# Reading a minibinder interface, one side chain at a time

The target is an Imm33-like domain-containing protein from Flavobacteriales, and the sequence used here may be just one domain of it.

Target sequence: MENQESGVLKRYIELQKLTCKKYNSDFTPIDEKFFIGISSNLELEPLNGLRHPKHGKMDGWYIWSGEWSDEDDFFKPLCLEHLIELKPEITKYLGLDIGFRFLTDKNGYEDVWFDENITELK

Starting design: QRVDFSSMSNEEILEYARELRDEARRAGLDVSAFDEGYTRFYLEVKSGNLAFVRSYIRALMALLSR

Computed backbone of the complex, before any changes:
């Protein structure tokens, strides 16, 4: 009955629910079968994220560091387990509902807000 | 003009602007341009570009005053 992904996700789900409560968001967990878009460089500051509706194989989360780029291949797909390993510090945001965005840095600055303009794919 | 940004820490400036953006959202005002410029604003605060910082915040305050 026990599975390894259940134990890892259980720890982050608690933090995600607390974050959702703090920012008045419904808790919308990522289905592990979907991918998250990440920029090739996640070592710049600040870290940004936003969540669109699901589309194709993508969950709708897009994560990048520093300034946004509109190059066609700026985002690449990554699975949730690999993202948790790469950037554990932002996994608490990943349960926020479609339309939520965050900006955070290594010094503890955090801003989370809802953007109604990204709740539809058009 | 009433707020002296040169005496504020980077964190104080970021929090001040965040509170203004939150206030504008609660009032139903359109903050989309300020959301688009938010990463740039963060970077200019960290680099000490007070001219850019002042311009961003003054525009927010103007939005709030209608």
């Amino acid at each position: 009955m026990e599975n390894q992904e259940s134990g890892v996700l259980k720890r982050y789900i608690e933090l995600q629910k607390l974050t959702c409560k703090k920012y008045n968001s419904d808790f919308t967990p990522i289905d592990e079968k979907f991918f998250i878009g990440i920029s090739s460089n996640l070592e710049l500051e600040p870290l940004n994220g936003l969540r669109h509706p699901k589309h194709g194989k993508m969950d709708g989360w897009y994560i990048w560091s520093g300034e946004w780029s509109d190059e066609d291949d700026f985002f690449k797909p990554l699975c949730l387990e690999h993202l948790i390993e790469l950037k554990p510090e932002i996994t608490k945001y990943l349960g926020l509902d479609i339309g939520f965005r965050f900006l955070t840095d290594k010094n503890g600055y955090e801003d989370v807000w809802f953007d109604e303009n990204i709740t539809e794919l058009k | 003009q009433r707020v002296d940004f040169s005496s504020m820490s980077n964190e104080e400036i970021l929090e001040y602007a965040r509170e203004l953006r939150d206030e504008a959202r609660r009032a139903g005002l359109d903050v989309s341009a300020f959301d688009e410029g938010y990463t740039r604003f963060y970077l200019e605060v960290k680099s000490g570009n007070l001219a850019f910082v002042r311009s961003y915040i003054r525009a927010l305050m103007a939005l709030l005053s209608r």

This 66-residue minibinder lays two helices against a patch of strands and loops. From helix 1, Leu14 rests on the target's Tyr109, Arg18 and Arg21 meet Asp111, and Arg25 lies against Trp113. From helix 2, Asp35 and Tyr38 also reach Trp113, while Thr39, Tyr42, Leu43 and Lys46 cover the surface around the target's Pro46, Glu67 and Asp105.

Every structure here, and every gain, loss or tie, is computed rather than measured. Each mutant carries one substitution in the binder and is compared with the template, meaning the best design up to that point.

## 1. L29K

Leu29 sits in a binder loop and has no lasting contact with the target. Lysine is predicted to be tolerated, with binding about level. It makes no steady contact either, which probably explains the indifference. The template keeps its leucine.

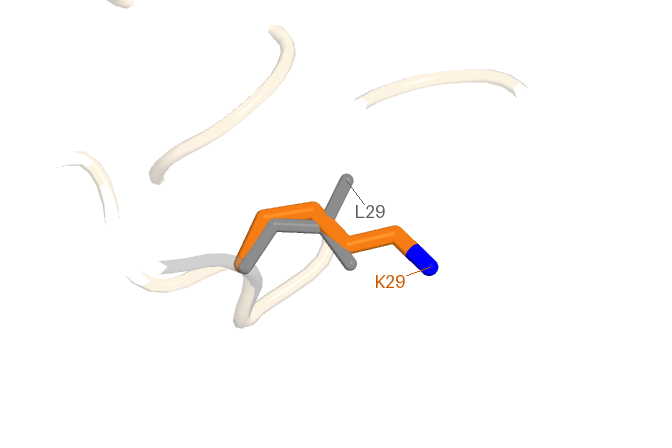
L29K, with no target residue near enough to draw; in all close-ups the old side chain is gray, the new one orange and target residues blue. In every panel, a dashed line is a polar contact in that particular model; the description keeps to bonds found in a majority of the models.

## 2. R18K

Arg18, on helix 1, packs against the target's Asp111. With lysine in its place, computed binding goes up sharply. Lys18 keeps that packing and adds a hydrogen bond to the backbone of the target's Glu110. The charge is unchanged, so the likely benefit is geometric: a compact amine may suit this spot better than a broad guanidinium group. R18K joins the template.

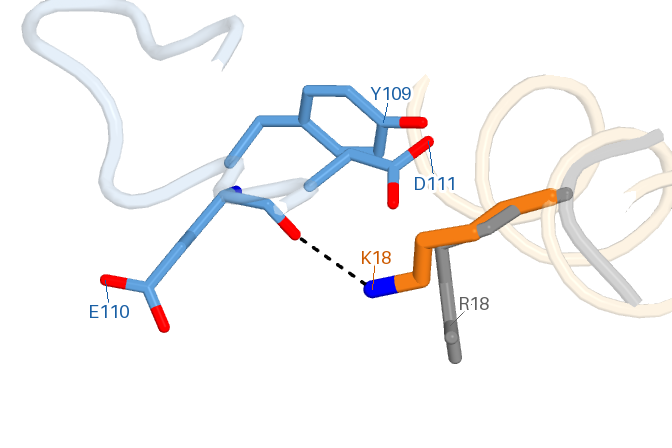
R18K beside the target's Tyr109, Glu110 and Asp111.

## 3. T39M

Thr39, on helix 2, nestles against the target's Pro46, Gly66 and Glu67 and hydrogen-bonds to Asn48. Methionine comes out far behind in the prediction, and the binder can no longer be placed reliably. A longer side chain without a hydroxyl probably both crowds the site and forfeits the hydrogen bond.

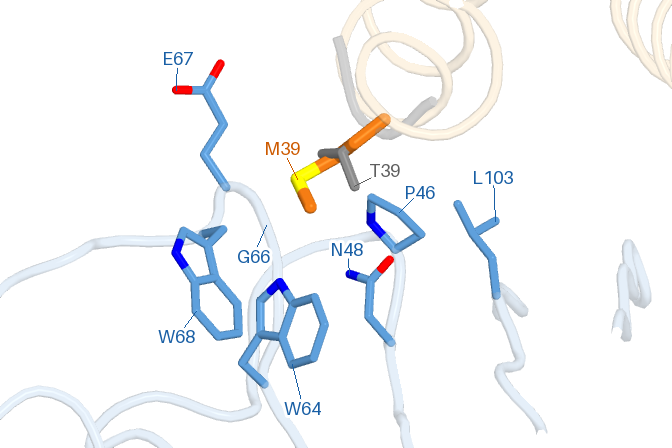
T39M among target residues including Pro46, Asn48, Gly66 and Glu67.

## 4. S32D

Ser32, on helix 2, only grazes the target's Asn117. Aspartate here is expected to hurt badly. It does hydrogen-bond to Asn117, but it also brings a negative charge close to the target's Asp115. Farther along, the binder's Tyr38 loses its hydrogen bond to Asp111 and its packing on Trp113, while it and Lys18 settle against Tyr109. Repulsion at the edge may be shifting the center of the interface.

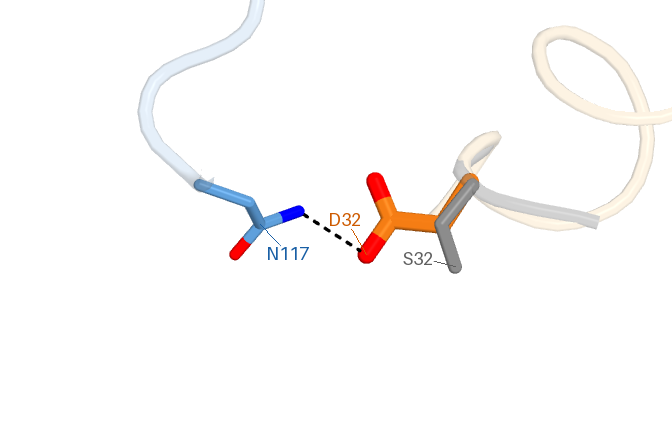
S32D next to the target's Asn117.

## 5. R25E

Arg25, on helix 1, lies against the target's Trp113. The glutamate mutant is predicted to bind far more weakly, and its position on the target becomes uncertain. Arginine's flat, positive tip is a good partner for an aromatic ring. Glutamate presumably cannot reproduce that contact, and it adds negative charge near an already acidic surface.

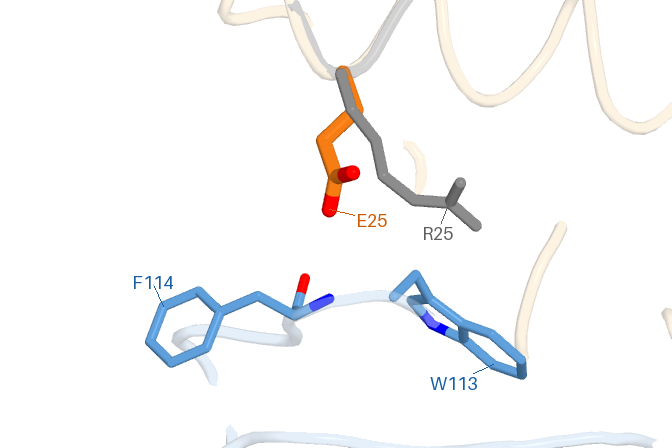
R25E, overlaid on the template's pose, near the target's Trp113 and Phe114.

## 6. E15M

Glu15, on helix 1, packs against the target's Tyr109. Computed binding drops steeply with methionine. Met15 still packs on the ring, but the binder's Lys18 loses its hydrogen bond to the Glu110 backbone, and its Lys46 loses a salt bridge with Asp105. The cost may lie in those indirect changes, although it is unclear how methionine causes them.

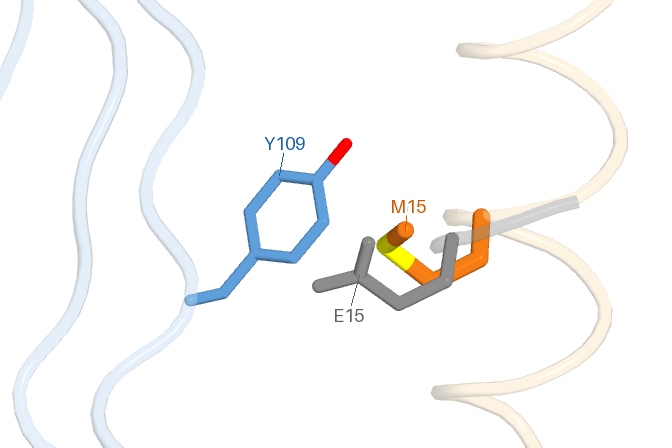
E15M against the target's Tyr109.

## 7. Y38F

Tyr38, on helix 2, packs on the target's Leu103, Asp111 and Trp113 and hydrogen-bonds to Tyr109 and Asp111. Phenylalanine is predicted to be highly damaging, leaving no trustworthy model of the complex. Only the hydroxyl has gone. This suggests that covering Asp111 without offering it a polar partner is costly.

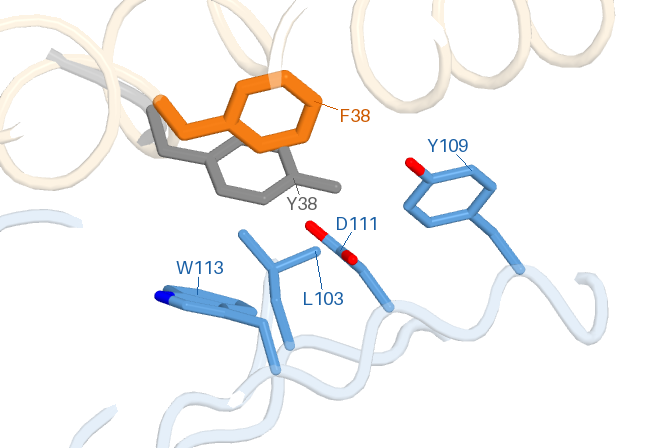
Y38F with the target's Leu103, Tyr109, Asp111 and Trp113.

## 8. R25K

This mutant returns to Arg25 and its contact with the target's Trp113, substituting lysine. It falls far behind in the prediction, with no dependable binding arrangement. Since lysine keeps the positive charge, charge alone seems insufficient. Together, the glutamate and lysine results point to arginine's reach and flat guanidinium as the useful features.

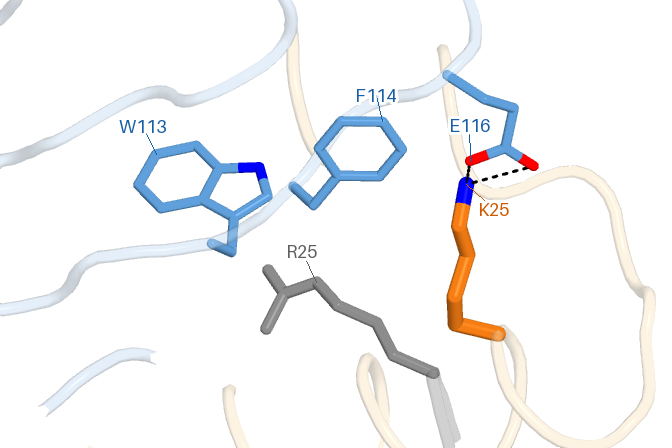
R25K near the target's Trp113, Phe114 and Glu116.

## 9. D35M

Asp35, on helix 2, packs on and hydrogen-bonds to the target's Trp113, and sits near the like-charged Asp115. Methionine leaves computed binding essentially unchanged. Met35 keeps the packing and sheds both the hydrogen bond and the charge conflict, so the loss and the relief may cancel. Asp35 stays in the template.

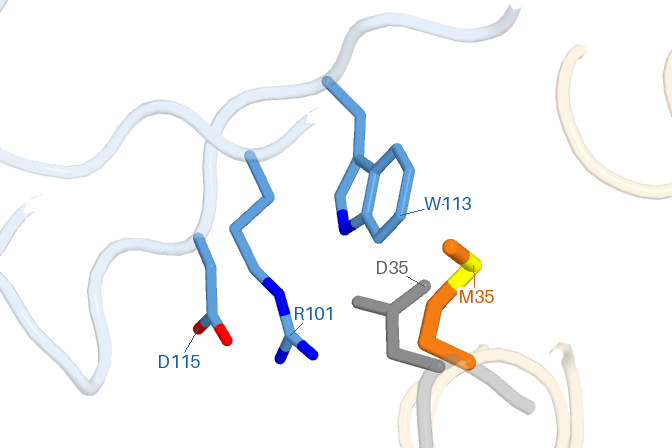
D35M beside the target's Arg101, Trp113 and Asp115.

## 10. D35N

The same Asp35, between the target's Trp113 and Asp115, now becomes asparagine. Much weaker binding is predicted. Locally the result looks attractive, since Asn35 packs on Trp113 and hydrogen-bonds to both target residues. However, the binder's Arg25 comes off Trp113, and Arg21 packs there instead. Methionine removes the same charge without penalty, so this rearrangement is a likelier cause than neutralization.

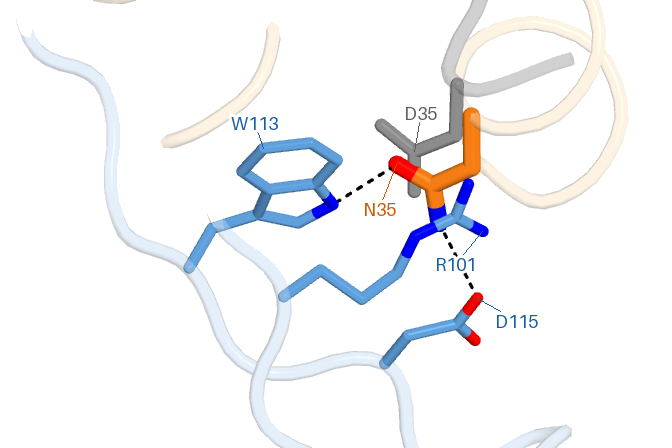
D35N beside the target's Arg101, Trp113 and Asp115.

## 11. R21L

Arg21, on helix 1, forms a salt bridge with the target's Asp111. Leucine sends computed binding a long way down, and the model cannot settle on a convincing pose. A short hydrocarbon side chain has no way to pair with a carboxylate, so the missing salt bridge is the probable reason.

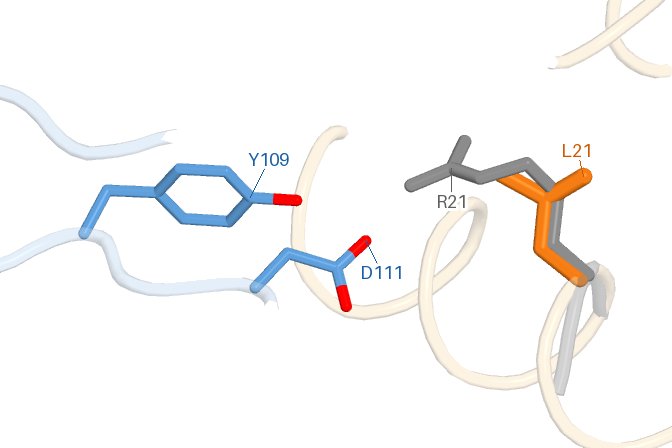
R21L, overlaid on the template's pose, with the target's Tyr109 and Asp111.

## 12. E15W

Here Glu15, which rests on the target's Tyr109, is exchanged for tryptophan. The substitution is expected to hurt. Despite its size, Trp15 hardly reaches Tyr109. The binder's Lys18 packs on that ring instead and, as with methionine, gives up its hydrogen bond to the Glu110 backbone. A hydrophobic residue at 15 seems to unsettle this neighbor.

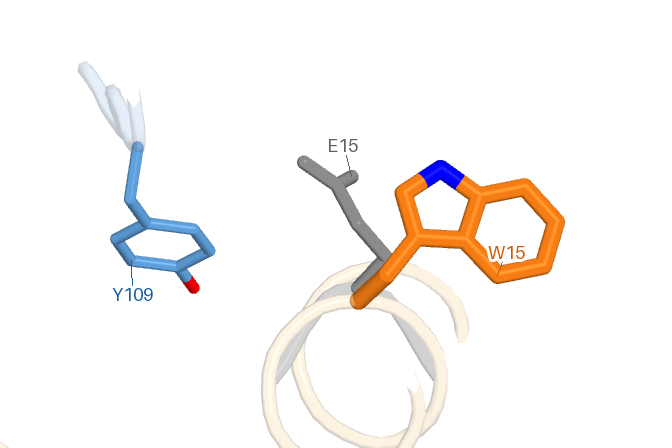
E15W near the target's Tyr109.

## 13. Y42N

Tyr42, on helix 2, spreads over the target's Glu45, Pro46 and Leu103, and both packs on and hydrogen-bonds to Asp105. Asparagine is predicted to do severe damage, and no reliable complex emerges. It is probably too short either to cover that surface or to reach Asp105.

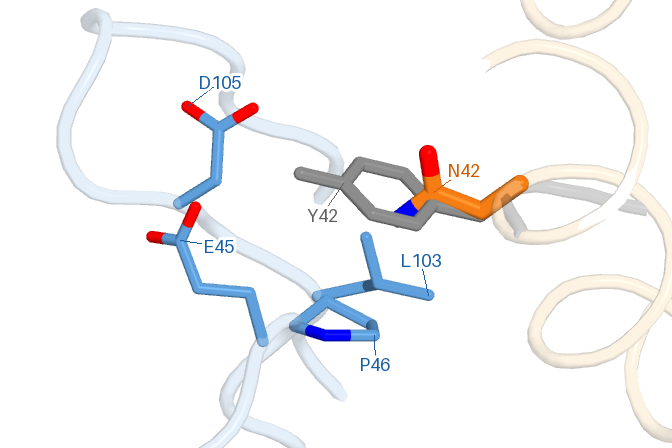
Y42N, overlaid on the template's pose, with the target's Glu45, Pro46, Leu103 and Asp105.

## 14. R40L

Arg40, on helix 2, just brushes the target's Glu67. The leucine mutant is predicted to bind more weakly. Leu40 makes the same marginal contact, so the contacts offer no explanation. Losing a longer-range attraction to the acidic target is one possibility.

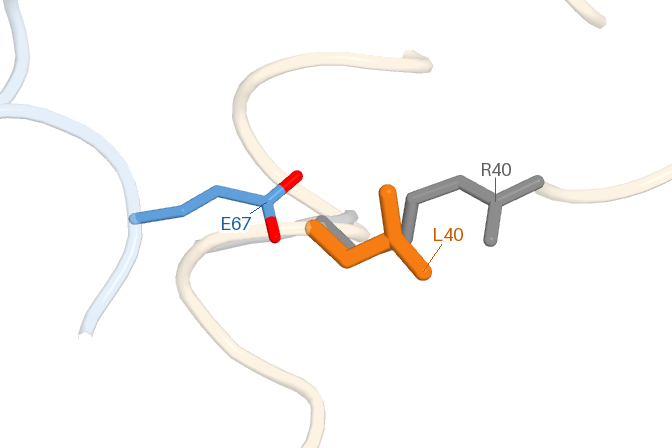
R40L near the target's Glu67.

## 15. L43I

Leu43, on helix 2, packs against the target's Glu67. Its isomer isoleucine comes out far behind in the prediction. Ile43 still packs on Glu67, and no change in contacts accounts for the drop. Isoleucine branches closer to the backbone, which may suit the helix or the local fit less well.

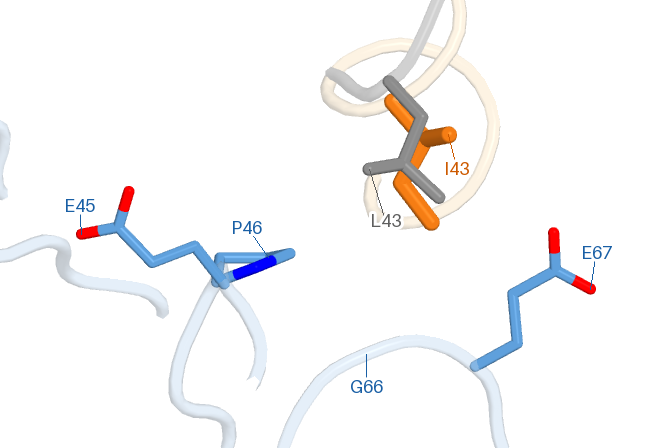
L43I with the target's Glu45, Pro46, Gly66 and Glu67.

## 16. Y38N

Asparagine now replaces Tyr38, which lies on the target's Leu103, Asp111 and Trp113 and hydrogen-bonds to Tyr109 and Asp111. The substitution is predicted to be advantageous, and Y38N joins R18K in the template.

Asn38 loses the bond to Tyr109 but still packs on Leu103 and Trp113 and hydrogen-bonds to Asp111. The binder's Tyr42 now reaches Tyr109, its Leu43 reaches the target's Pro46, and its Asp35 is no longer close to Asp115. The smaller side chain may let helix 2 seat better. Set beside the phenylalanine result, this suggests that the hydrogen bond to Asp111 matters more than the ring.

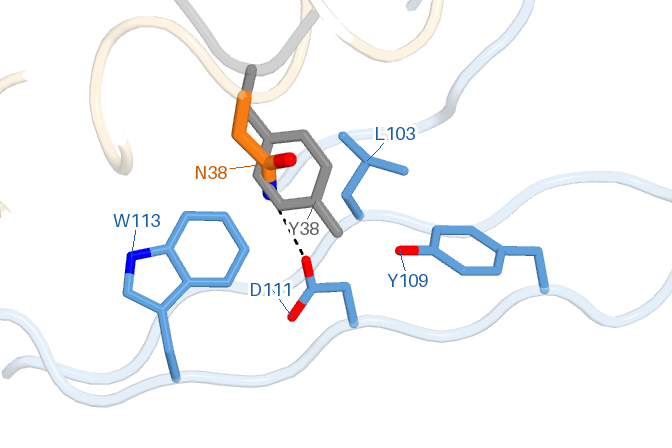
Y38N with the target's Leu103, Tyr109, Asp111 and Trp113.

## 17. E15Q

In the updated template, Glu15 still packs on the target's Tyr109. Glutamine makes no appreciable difference to predicted binding. Gln15 has nearly the same shape and keeps the contact, which suggests that the negative charge is dispensable. The template retains Glu15.

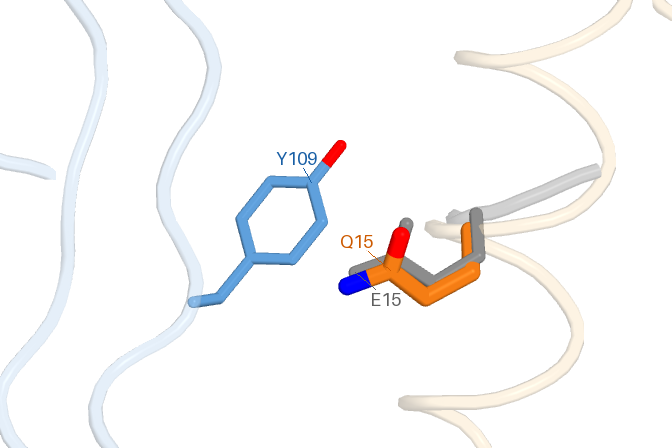
E15Q against the target's Tyr109.

## 18. E15D

Aspartate keeps the charge of Glu15 but shortens the side chain that meets the target's Tyr109. Computed binding goes down. Asp15 makes only glancing contact with the ring, so reach probably matters. Taken together, the substitutions at 15 suggest a preference for a polar side chain of glutamate's length.

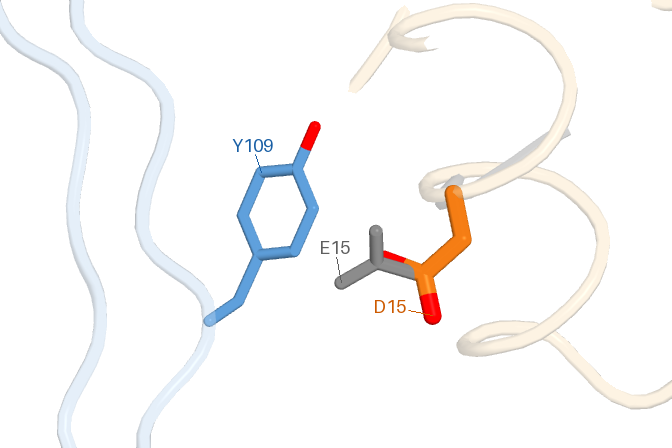
E15D near the target's Tyr109.

## 19. L43Y

Leu43 now packs on the target's Pro46 as well as Glu67. Tyrosine is expected to hurt a great deal. Tyr43 keeps those contacts, reaches Gly66 and hydrogen-bonds to the backbone of Glu45. On helix 1, though, Leu14 loses its backbone hydrogen bond to the target's Tyr109, and Arg21 moves against Trp113. The large ring may tilt the binder. With isoleucine also disfavored, this site appears particular about shape.

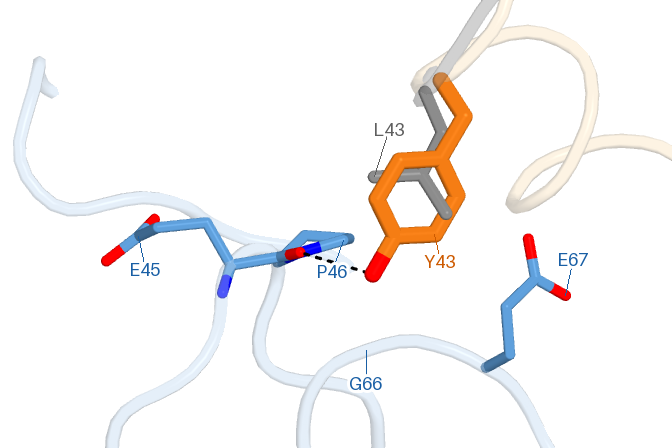
L43Y with the target's Glu45, Pro46, Gly66 and Glu67.

## The resulting design

The best design overall is mutant 16, carrying R18K and Y38N. It is predicted to bind far more tightly than the starting design, and its interface is modelled with confidence.

Final sequence: QRVDFSSMSNEEILEYAKELRDEARRAGLDVSAFDEGNTRFYLEVKSGNLAFVRSYIRALMALLSR

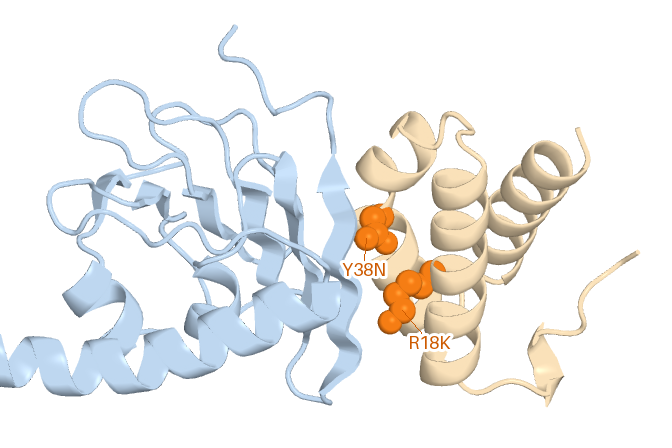
The final complex, with the target pale blue, the binder pale orange and the side chains changed by R18K and Y38N as orange spheres.

## What this target wants

On helix 1, the predictions favor lysine at 18 to reach the target's Glu110 backbone, arginine at 21 to pair with Asp111, and arginine at 25 to lie on Trp113. Position 15 does best with glutamate or glutamine against the target's Tyr109.

On helix 2, they favor a hydrogen-bond donor for Asp111 at 38, with asparagine ahead of tyrosine. They also favor a small hydroxyl side chain at 39 for the target's Asn48, a tyrosine at 42 spanning Pro46, Leu103 and Asp105, and leucine at 43. The binder's Leu14 on Tyr109, and its salt bridges from Glu36 to Arg101 and from Lys46 to Asp105, also support the modelled interface, though none of these residues is varied here.

The predictions argue against an acidic residue at binder position 32, asparagine at 35, extra bulk at 39 or 43, and hydrophobic replacements at 15, 21, 38 or 40. Lysine at 29 and methionine at 35 appear tolerated. Similar-looking side chains are often not interchangeable on this surface, and a new hydrogen bond is worth having only if the rest of the interface stays well seated.